A tyrosine projects from a helix of the target, a bacterial thioesterase domain-containing protein, next to a phenylalanine on the edge of a β-sheet. A 63-residue minibinder covers this site, laying its own helix against the target's and pairing its second strand with that edge. The structures here are model-generated, and every effect on binding is predicted by scoring them rather than measured.

Target sequence: MDTISEHAAAHSKALIEHPYQRYCGLELLEQRTGYCKCRFEVTEAIDNLSHTLHGGVIYSMLDVASMLATLPLLAADEYALTNSFSSSLMSATSLRTEVVIEAEVIRSGRNLIFTQSSAWKTGPQGKRTQIASAQLSKLRFKRQW

Starting binder sequence: SEIYLTFPESVPLSDVFFKVGDARSENGWDLEDDDDDKPYTLDLNVRLEDGRWKAHLRVVEEN

Predicted complex (target, then binder):
Amino acid sequence: MDTISEHAAAHSKALIEHPYQRYCGLELLEQRTGYCKCRFEVTEAIDNLSHTLHGGVIYSMLDVASMLATLPLLAADEYALTNSFSSSLMSATSLRTEVVIEAEVIRSGRNLIFTQSSAWKTGPQGKRTQIASAQLSKLRFKRQW
Amino acid sequence: SEIYLTFPESVPLSDVFFKVGDARSENGWDLEDDDDDKPYTLDLNVRLEDGRWKAHLRVVEEN
Repeated sequence: MDTISEHAAAHSKALIEHPYQRYCGLELLEQRTGYCKCRFEVTEAIDNLSHTLHGGVIYSMLDVASMLATLPLLAADEYALTNSFSSSLMSATSLRTEVVIEAEVIRSGRNLIFTQSSAWKTGPQGKRTQIASAQLSKLRFKRQW
Repeated sequence: SEIYLTFPESVPLSDVFFKVGDARSENGWDLEDDDDDKPYTLDLNVRLEDGRWKAHLRVVEEN
């Protein structure tokens, strides 16, 4: 059993409950050190002019999931900032579709943390289709105060 | 086809992502929720470099 620290849990709660994440309907399903699984549903609030999921939302949620996977690795006096994001968007996602995002830390170094995220939709009869992928790096800092 | 955008580092990354999404739509690069006949993939690279977010969005044809 991988129990995350209280400071990581508090930061994760603040992140998931931020107004933007609440507006997008992001729910944290599972979190452990170096991993998370999240979900949201495509609503009219987050669609685009083509009535499919806005690309900016999926990019943001891939990044947020990567941070939720990362937070348990950080000491109370550390923080991390995404400095590189590479992503492929492979499929549109229509209204009322559930999107599941999984993120994991690939490597945690002294100054850089590397993560990957994937987003999936579930179609008829339970078929899962990958809609997006991302590879990220994050700068790791110690707070001076 | 490609789009290059830059933003000051003070702009939140979530705003960068939204602007990229808007630029995609303005250029007519919205993906369709069709079966297996999707016309293209969108690749995005964003990095923080020289105090700026540098974003590169590229259309990759599948057929």

Each mutant is made from the parent sequence, meaning the best design so far, and is compared with it. Replaced residues always belong to the binder.

## Mutant 1: positions 17, 44 and 47

We begin with tyrosine in place of Phe17, glutamine in place of Leu44 and glutamate in place of Arg47. From the helix, Phe17 rests against target Gly56, Tyr59, Ser60, Asp63 and Phe85. Leu44 reaches the same two aromatic rings from the strand, while Arg47 grazes target Asn83 and Ser84.

Predicted binding is far weaker, and no reliable complex emerges. Adding polar groups to this hydrophobic cluster is a plausible cause.

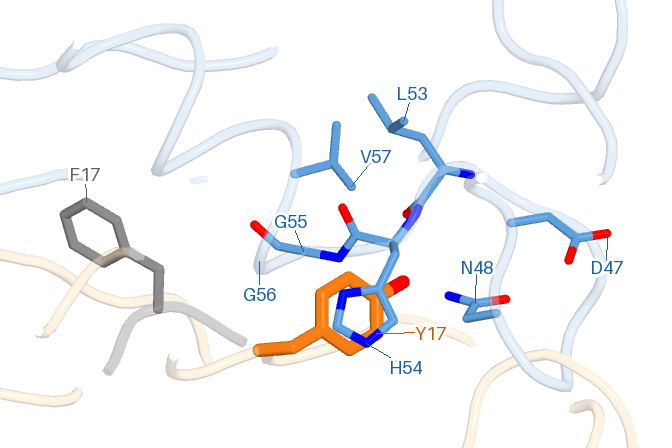
Tyrosine in place of Phe17, overlaid on the parent pose near target His54, Gly55 and Gly56, with the old side chain gray, the new one orange and target residues blue. Dashes in these pictures mark polar contacts in a single prediction; some don't hold up in repeat predictions, and the text doesn't count them.

## Mutant 2: positions 43 and 47

This mutant has leucine in place of Asp43, which hydrogen-bonds to target Ser88, and asparagine in place of the loosely engaged Arg47.

The pair is predicted to be neutral, so the parent sequence stays. Leu43 lies against Ser88, Asn47 hydrogen-bonds to target Ser84, and binder Asp33 loses part of its hold on target Ser94. These strand positions appear permissive.

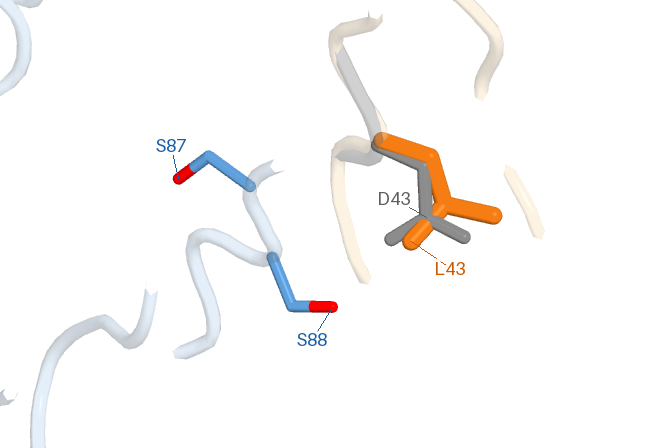
Leucine in place of Asp43, with target Ser87 and Ser88.

## Mutant 3: positions 18 and 42

Here we have alanine in place of Phe18, which leans on target His54, and glutamine in place of Leu42, which meets target Leu89 through both side chain and backbone.

The mutant ranks about level and is not kept. Ala18 hardly reaches the target, and Gln42 retains only the backbone hydrogen bond. Binder Thr41 leaves target Met90, but new contacts, including binder Ser14 with target Tyr20, may compensate.

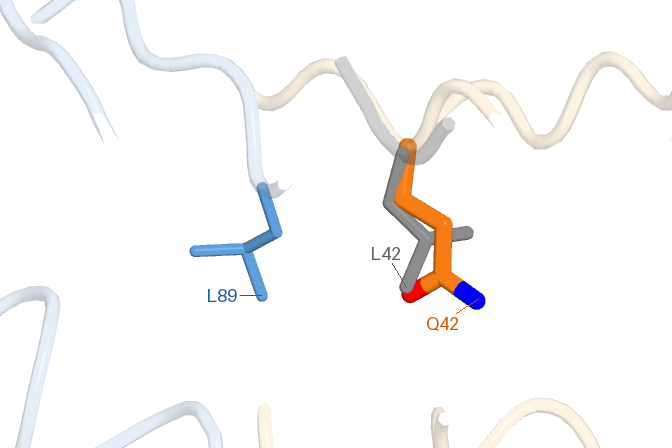
Glutamine in place of Leu42, beside target Leu89.

## Mutant 4: positions 17 and 20

Next come histidine in place of Phe17, within the cluster around target Tyr59 and Phe85, and tryptophan in place of Val20, which just brushes Tyr59.

The mutant is greatly inferior by the score and has no dependable pose. A polar imidazole may suit the cluster poorly, or the large indole may crowd it.

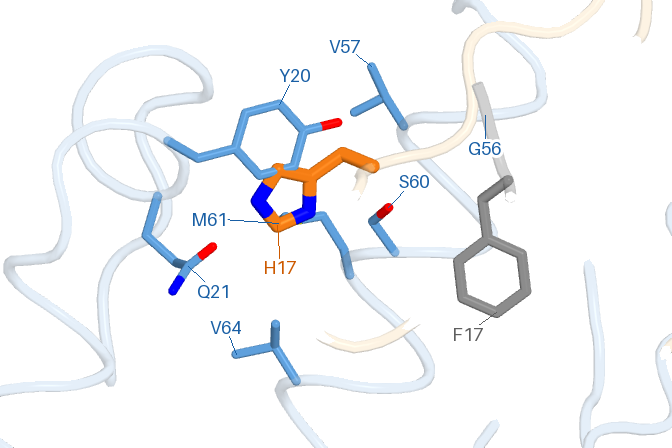
Histidine in place of Phe17, overlaid on the parent pose near target Tyr20, Gly56 and Ser60.

## Mutant 5: positions 24, 32 and 44

The replacements are lysine in place of Arg24, arginine in place of Glu32 and valine in place of Leu44. Arg24 skims target Asn48, Leu53, Gly55 and Leu89, Glu32 skims target Ala92, and Leu44 contacts target Tyr59 and Phe85 while pairing with the backbone of target Ser87.

Predicted binding is essentially unchanged, and the parent sequence stands. Lys24 settles against Leu89, and Arg32 remains peripheral. Val44 loses Phe85 but keeps Tyr59 and the strand pairing, and binder Val20 now meets Tyr59 too. A smaller aliphatic residue seems adequate at 44.

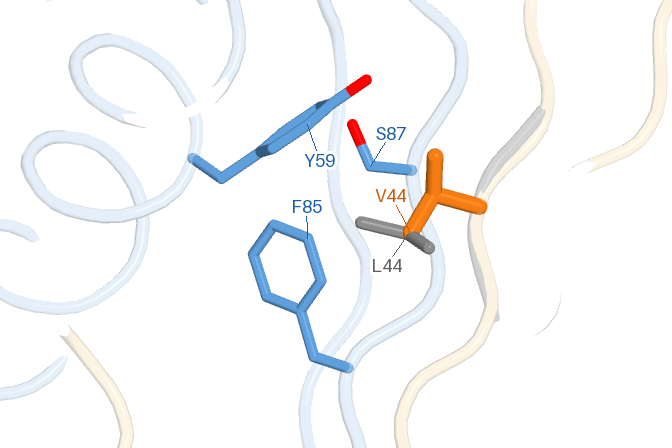
Valine in place of Leu44, with target Tyr59, Phe85 and Ser87.

## Mutant 6: positions 21, 46 and 47

Now there is alanine in place of Gly21, phenylalanine in place of Val46 and tyrosine in place of Arg47. Gly21 lies close to target His54 and Gly56, Val46 pairs with the backbone of target Phe85, and Arg47 makes only glancing contact.

The combination is predicted to be strongly deleterious. Ala21 presses on target Gly55, Phe46 reaches target Tyr59 and Phe85, and Tyr47 stays marginal. Despite some gains elsewhere, binder Asp22 loses its hydrogen bond to His54, binder Leu44 leaves Phe85, and binder Leu48 no longer rests on target Asn83. The added bulk probably disturbs an already close fit.

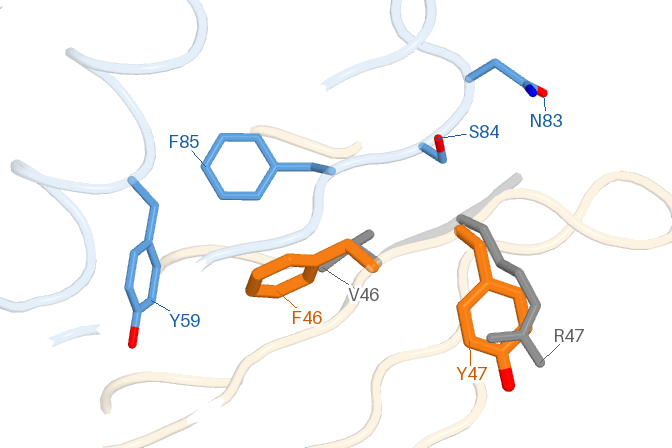
Phenylalanine in place of Val46 and tyrosine in place of Arg47, with target Tyr59, Asn83, Ser84 and Phe85.

## Mutant 7: positions 17 and 42

This one carries tryptophan in place of Phe17, which sits between the target's helix and sheet, and lysine in place of Leu42, the partner of target Leu89.

It ranks far lower, with no convincing docked structure. Since position 42 accepted polar glutamine, I suspect the indole is too large, although the lysine's charge could contribute.

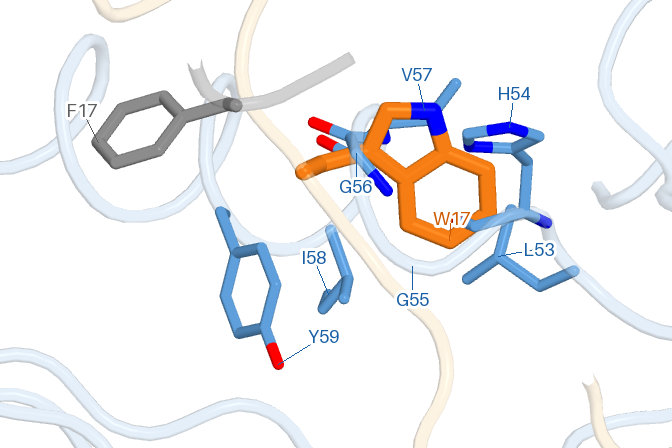
Tryptophan in place of Phe17, overlaid on the parent pose near target His54, Gly56 and Tyr59.

## Mutant 8: positions 24 and 46

We turn to serine in place of Arg24, which only lightly touches the target, and asparagine in place of Val46, the backbone partner of target Phe85.

Predicted binding is much weaker, and the binder's placement becomes uncertain. Asparagine favors β-strands less than valine does and would put an amide beside the aromatic cluster, making it the likelier cause.

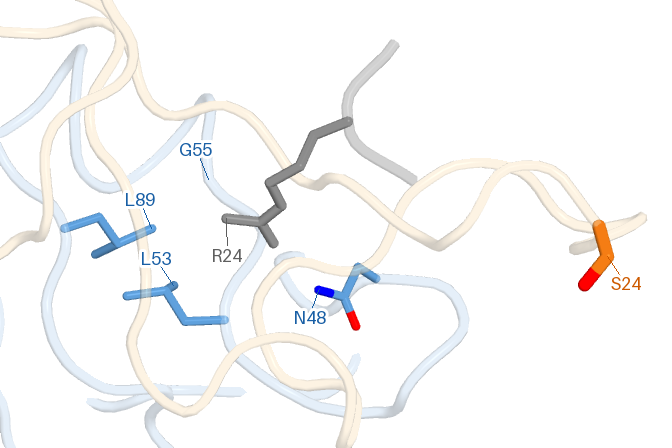
Serine in place of Arg24, overlaid on the parent pose with target Asn48, Leu53, Gly55 and Leu89.

## Mutant 9: positions 24, 33 and 44

Here the changes are histidine in place of Arg24, glutamate in place of Asp33 and asparagine in place of Leu44. Arg24 is marginal, and Leu44 covers target Tyr59 and Phe85. Asp33, in the binder's loop, lies along target Ala92 to Ser94, hydrogen-bonding to Ser94 and forming a salt bridge with target Lys121.

By the score this mutant is far inferior, and its pose cannot be trusted. Glutamate preserves the charge at 33, so suspicion falls mainly on another polar residue at 44.

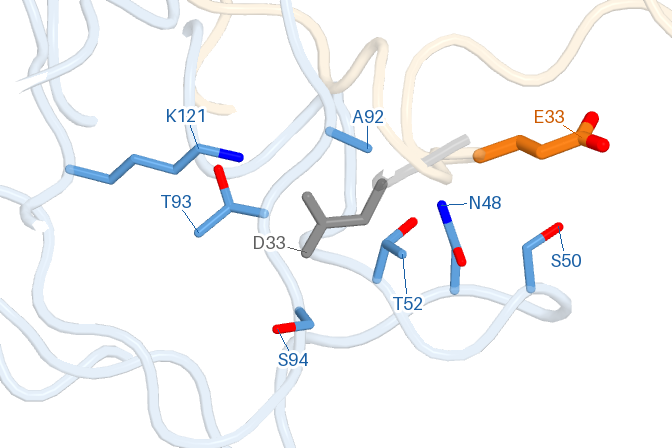
Glutamate in place of Asp33, overlaid on the parent pose near target Ala92, Ser94 and Lys121.

## Mutant 10: positions 17, 42 and 46

This mutant combines valine in place of Phe17, proline in place of Leu42 and isoleucine in place of Val46. Phe17 occupies the central cluster, while Leu42 and Val46 pair with the backbones of target Leu89 and Phe85, respectively.

The set is predicted to be severely deleterious and yields no credible complex. Proline lacks an amide hydrogen and may disrupt the strand pairing, while valine probably underfills the space at 17.

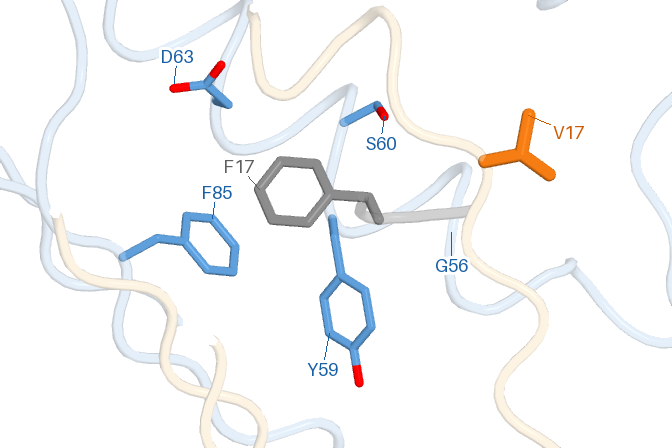
Valine in place of Phe17, overlaid on the parent pose with target Tyr59, Ser60 and Phe85.

## Mutant 11: positions 24 and 32

Next are glutamate in place of Arg24, which hovers near target Asn48, Leu53, Gly55 and Leu89, and asparagine in place of Glu32, which brushes target Ala92.

Predicted binding is stronger, and this becomes the parent sequence. Glu24 lies against target Tyr59 and hydrogen-bonds to it, as a carboxylate readily does with a phenolic hydroxyl. Asn32 has no consistent contact, and binder Asp33 lets go of target Ser94. The tyrosine interaction is the likeliest explanation, though the replacements are not tested separately.

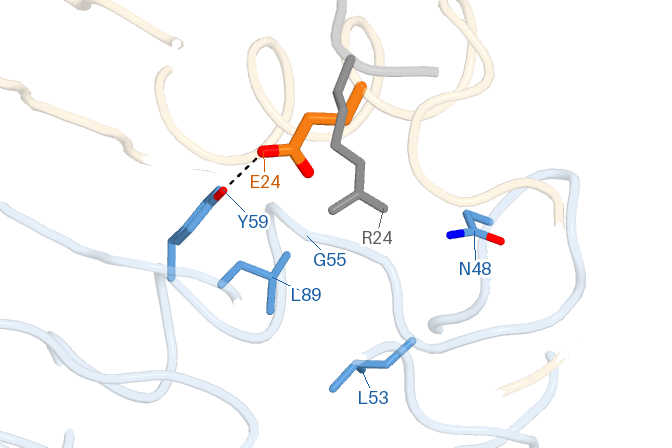
Glutamate in place of Arg24, with target Asn48, Gly55, Tyr59 and Leu89.

## Mutant 12: positions 30, 44 and 48

The new parent receives asparagine in place of Asp30, tyrosine in place of Leu44 and glutamate in place of Leu48. Asp30 sits loosely by target Asn48, Ser50, Thr52 and Ala92. Leu44 contacts target Tyr59 and Phe85, and Leu48 both rests on target Asn83 and pairs with its backbone.

The mutant ranks much lower and lacks a well-defined pose. Tyrosine may be too bulky and polar for position 44, and glutamate gives up a hydrophobic contact at the strand's end.

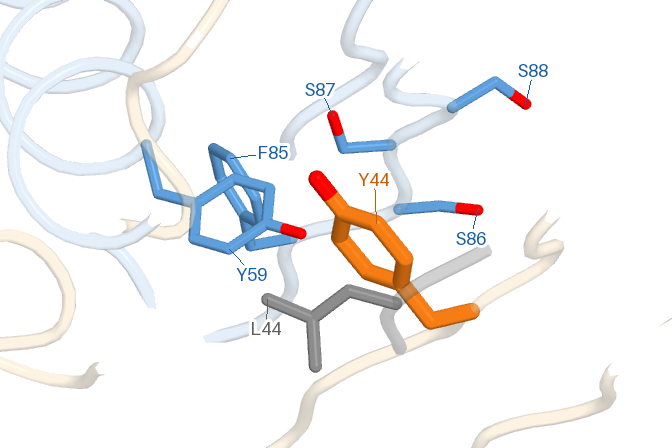
Tyrosine in place of Leu44, overlaid on the parent pose near target Tyr59, Phe85 and Ser87.

## Mutant 13: positions 18 and 42

Here we have histidine in place of Phe18, the neighbor of target His54, and valine in place of Leu42, which lies against target Leu89.

The predicted effect is neutral, leaving the parent sequence unchanged. His18 still contacts His54, and Val42 keeps only its backbone bond to Leu89. As with glutamine, the main chain seems to be what counts at 42.

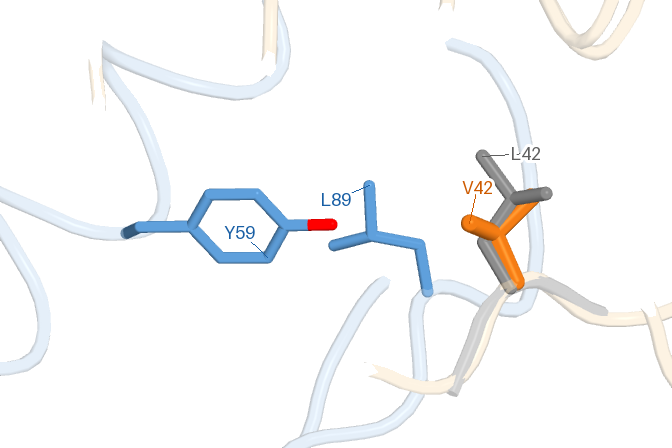
Valine in place of Leu42, with target Tyr59 and Leu89.

## Mutant 14: positions 17, 31 and 41

This mutant has methionine in place of Phe17, histidine in place of Leu31 and isoleucine in place of Thr41. Phe17 spans target Gly56, Tyr59, Ser60, Asp63 and Phe85. Leu31 by now rests on target Ser50, and Thr41 on target Met90.

It is superior by the score, and all three replacements carry forward. Met17 keeps Tyr59, Ser60 and Phe85, while His31 only grazes Ser50 and target Ala92. Ile41 covers target Ser88 as well as Met90, and binder Trp53 gains contact with target Asn83. Flexible, nonpolar methionine may adapt to the cluster, and isoleucine suits a strand, but neither can be credited alone.

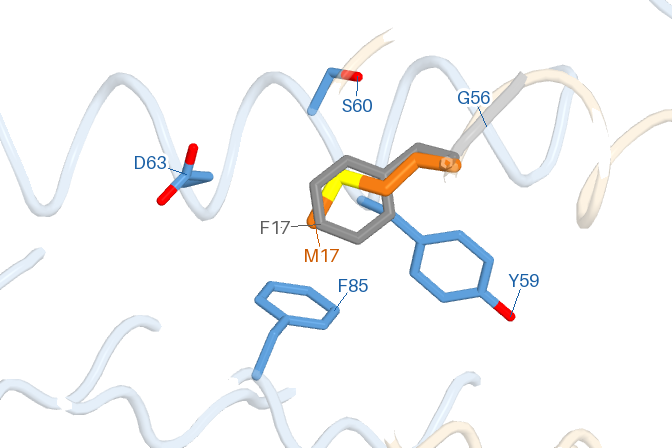
Methionine in place of Phe17, with target Gly56, Tyr59, Ser60, Asp63 and Phe85.

## Mutant 15: positions 25, 44 and 46

The replacements are phenylalanine in place of Ser25, glutamine in place of Leu44 and aspartate in place of Val46. Ser25 hydrogen-bonds to the backbone of target Leu49, while Leu44 and Val46 pair with the target strand beside its Phe85.

Predicted binding is far weaker, with no trustworthy arrangement of the chains. Burying an amide and a charge by the aromatic rings is probably costly, and phenylalanine cannot supply the serine's hydrogen bond.

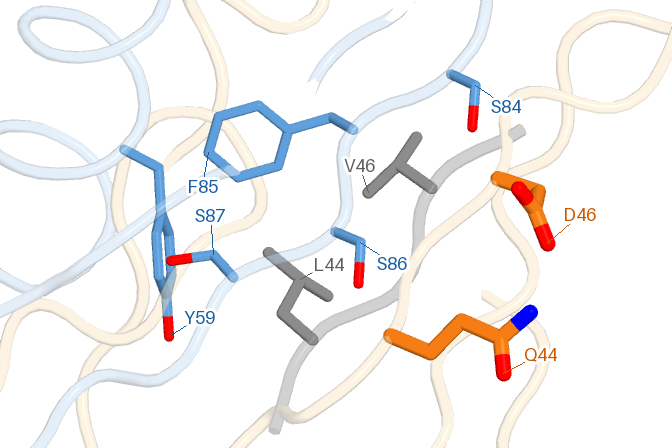
Glutamine in place of Leu44 and aspartate in place of Val46, overlaid on the parent pose near target Tyr59, Phe85 and Ser87.

## Mutant 16: positions 14, 18 and 46

Now come leucine in place of Ser14, leucine in place of Phe18 and isoleucine in place of Val46. Ser14 skims target Tyr20 and Ser60, Phe18 contacts target His54, and Val46 pairs with target Phe85.

The mutant ranks alongside the parent sequence and does not displace it. Leu14 meets Tyr20, Leu18 shifts to target Gly56, and Ile46 adds side-chain contact with Phe85, all without a net predicted gain. Isoleucine thus seems acceptable at 46, pointing to the other replacements in mutant 10.

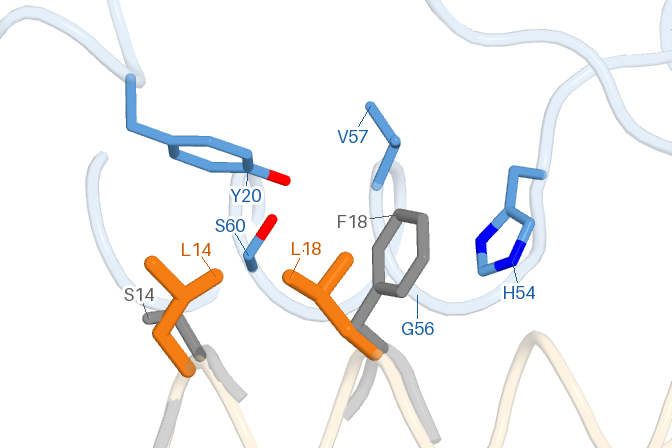
Leucine in place of both Phe18 and Ser14, with target Tyr20, His54, Gly56 and Ser60.

## Mutant 17: positions 24 and 30

This mutant has arginine in place of Glu24, the hydrogen-bond partner of target Tyr59, and arginine in place of Asp30, which now nestles against target Asn48 and Ser50 and hydrogen-bonds to Ser50 and target Thr52.

The pair is predicted to be strongly deleterious and is dropped. Arg24 only grazes Asn48 and target Gly55, and Arg30 finds no stable partner. Binder Asp22, Ser25 and Asn32 also lose hydrogen bonds involving backbone atoms. Long cationic side chains seem unable to maintain this polar network, though their separate contributions are unknown.

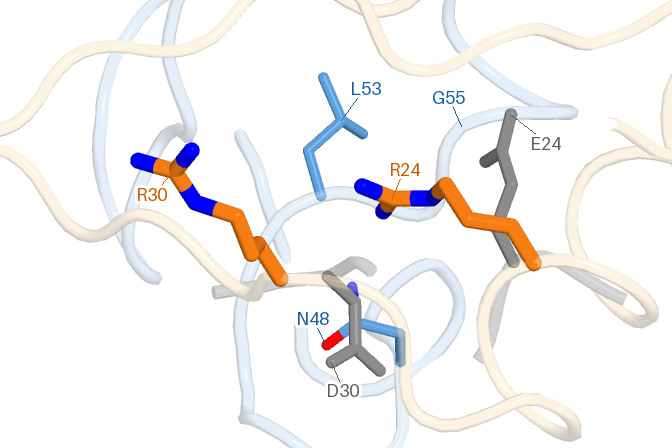
Arginine in place of both Asp30 and Glu24, with the old binder overlaid on the new pose near target Asn48, Leu53 and Gly55.

## What the target wants

The best design is mutant 14, which carries Met17, Glu24, His31, Asn32 and Ile41. It ranks far higher than the starting binder, and its predicted interface is well defined.

Final binder sequence: SEIYLTFPESVPLSDVMFKVGDAESENGWDHNDDDDDKPYILDLNVRLEDGRWKAHLRVVEEN

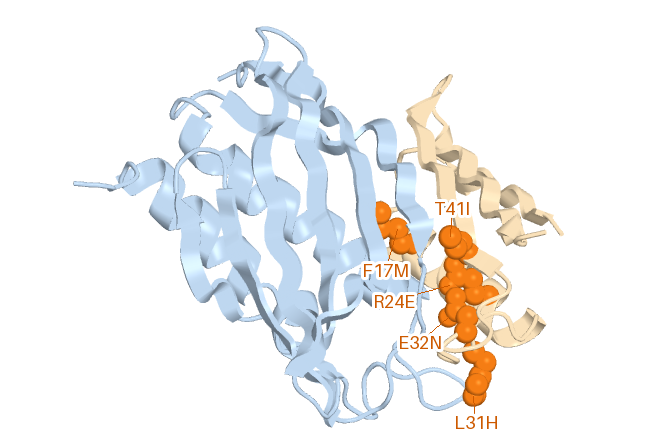
The final complex, with the target pale blue, the binder pale orange and side chains that differ from the start as orange spheres.

The predictions favor a binder strand whose positions 42, 44, 46 and 48 pair with the backbones of target Leu89, Ser87, Phe85 and Asn83. Around target Tyr59 and Phe85, they favor moderately sized nonpolar side chains: methionine or phenylalanine at binder position 17, leucine or valine at 44, and valine or isoleucine at 46. Every mutant with a polar or bulkier residue at these positions ranks far lower, as does the one with valine at 17, though always alongside other replacements.

Around that core, the favored binder has Glu24 bonding to target Tyr59 and Ile41 against target Met90. Its Asp22, Ser25, Asp30 and Asn32 hydrogen-bond to the target's loops, with Asn32 reaching the backbone of Met90 and Ala92 in the final model. Binder positions 18, 43 and 47 allow more variety, as does the side chain at 42. The predictions argue against proline in the paired strand, arginines at 24 and 30 together, and extra bulk or polarity in the hydrophobic center.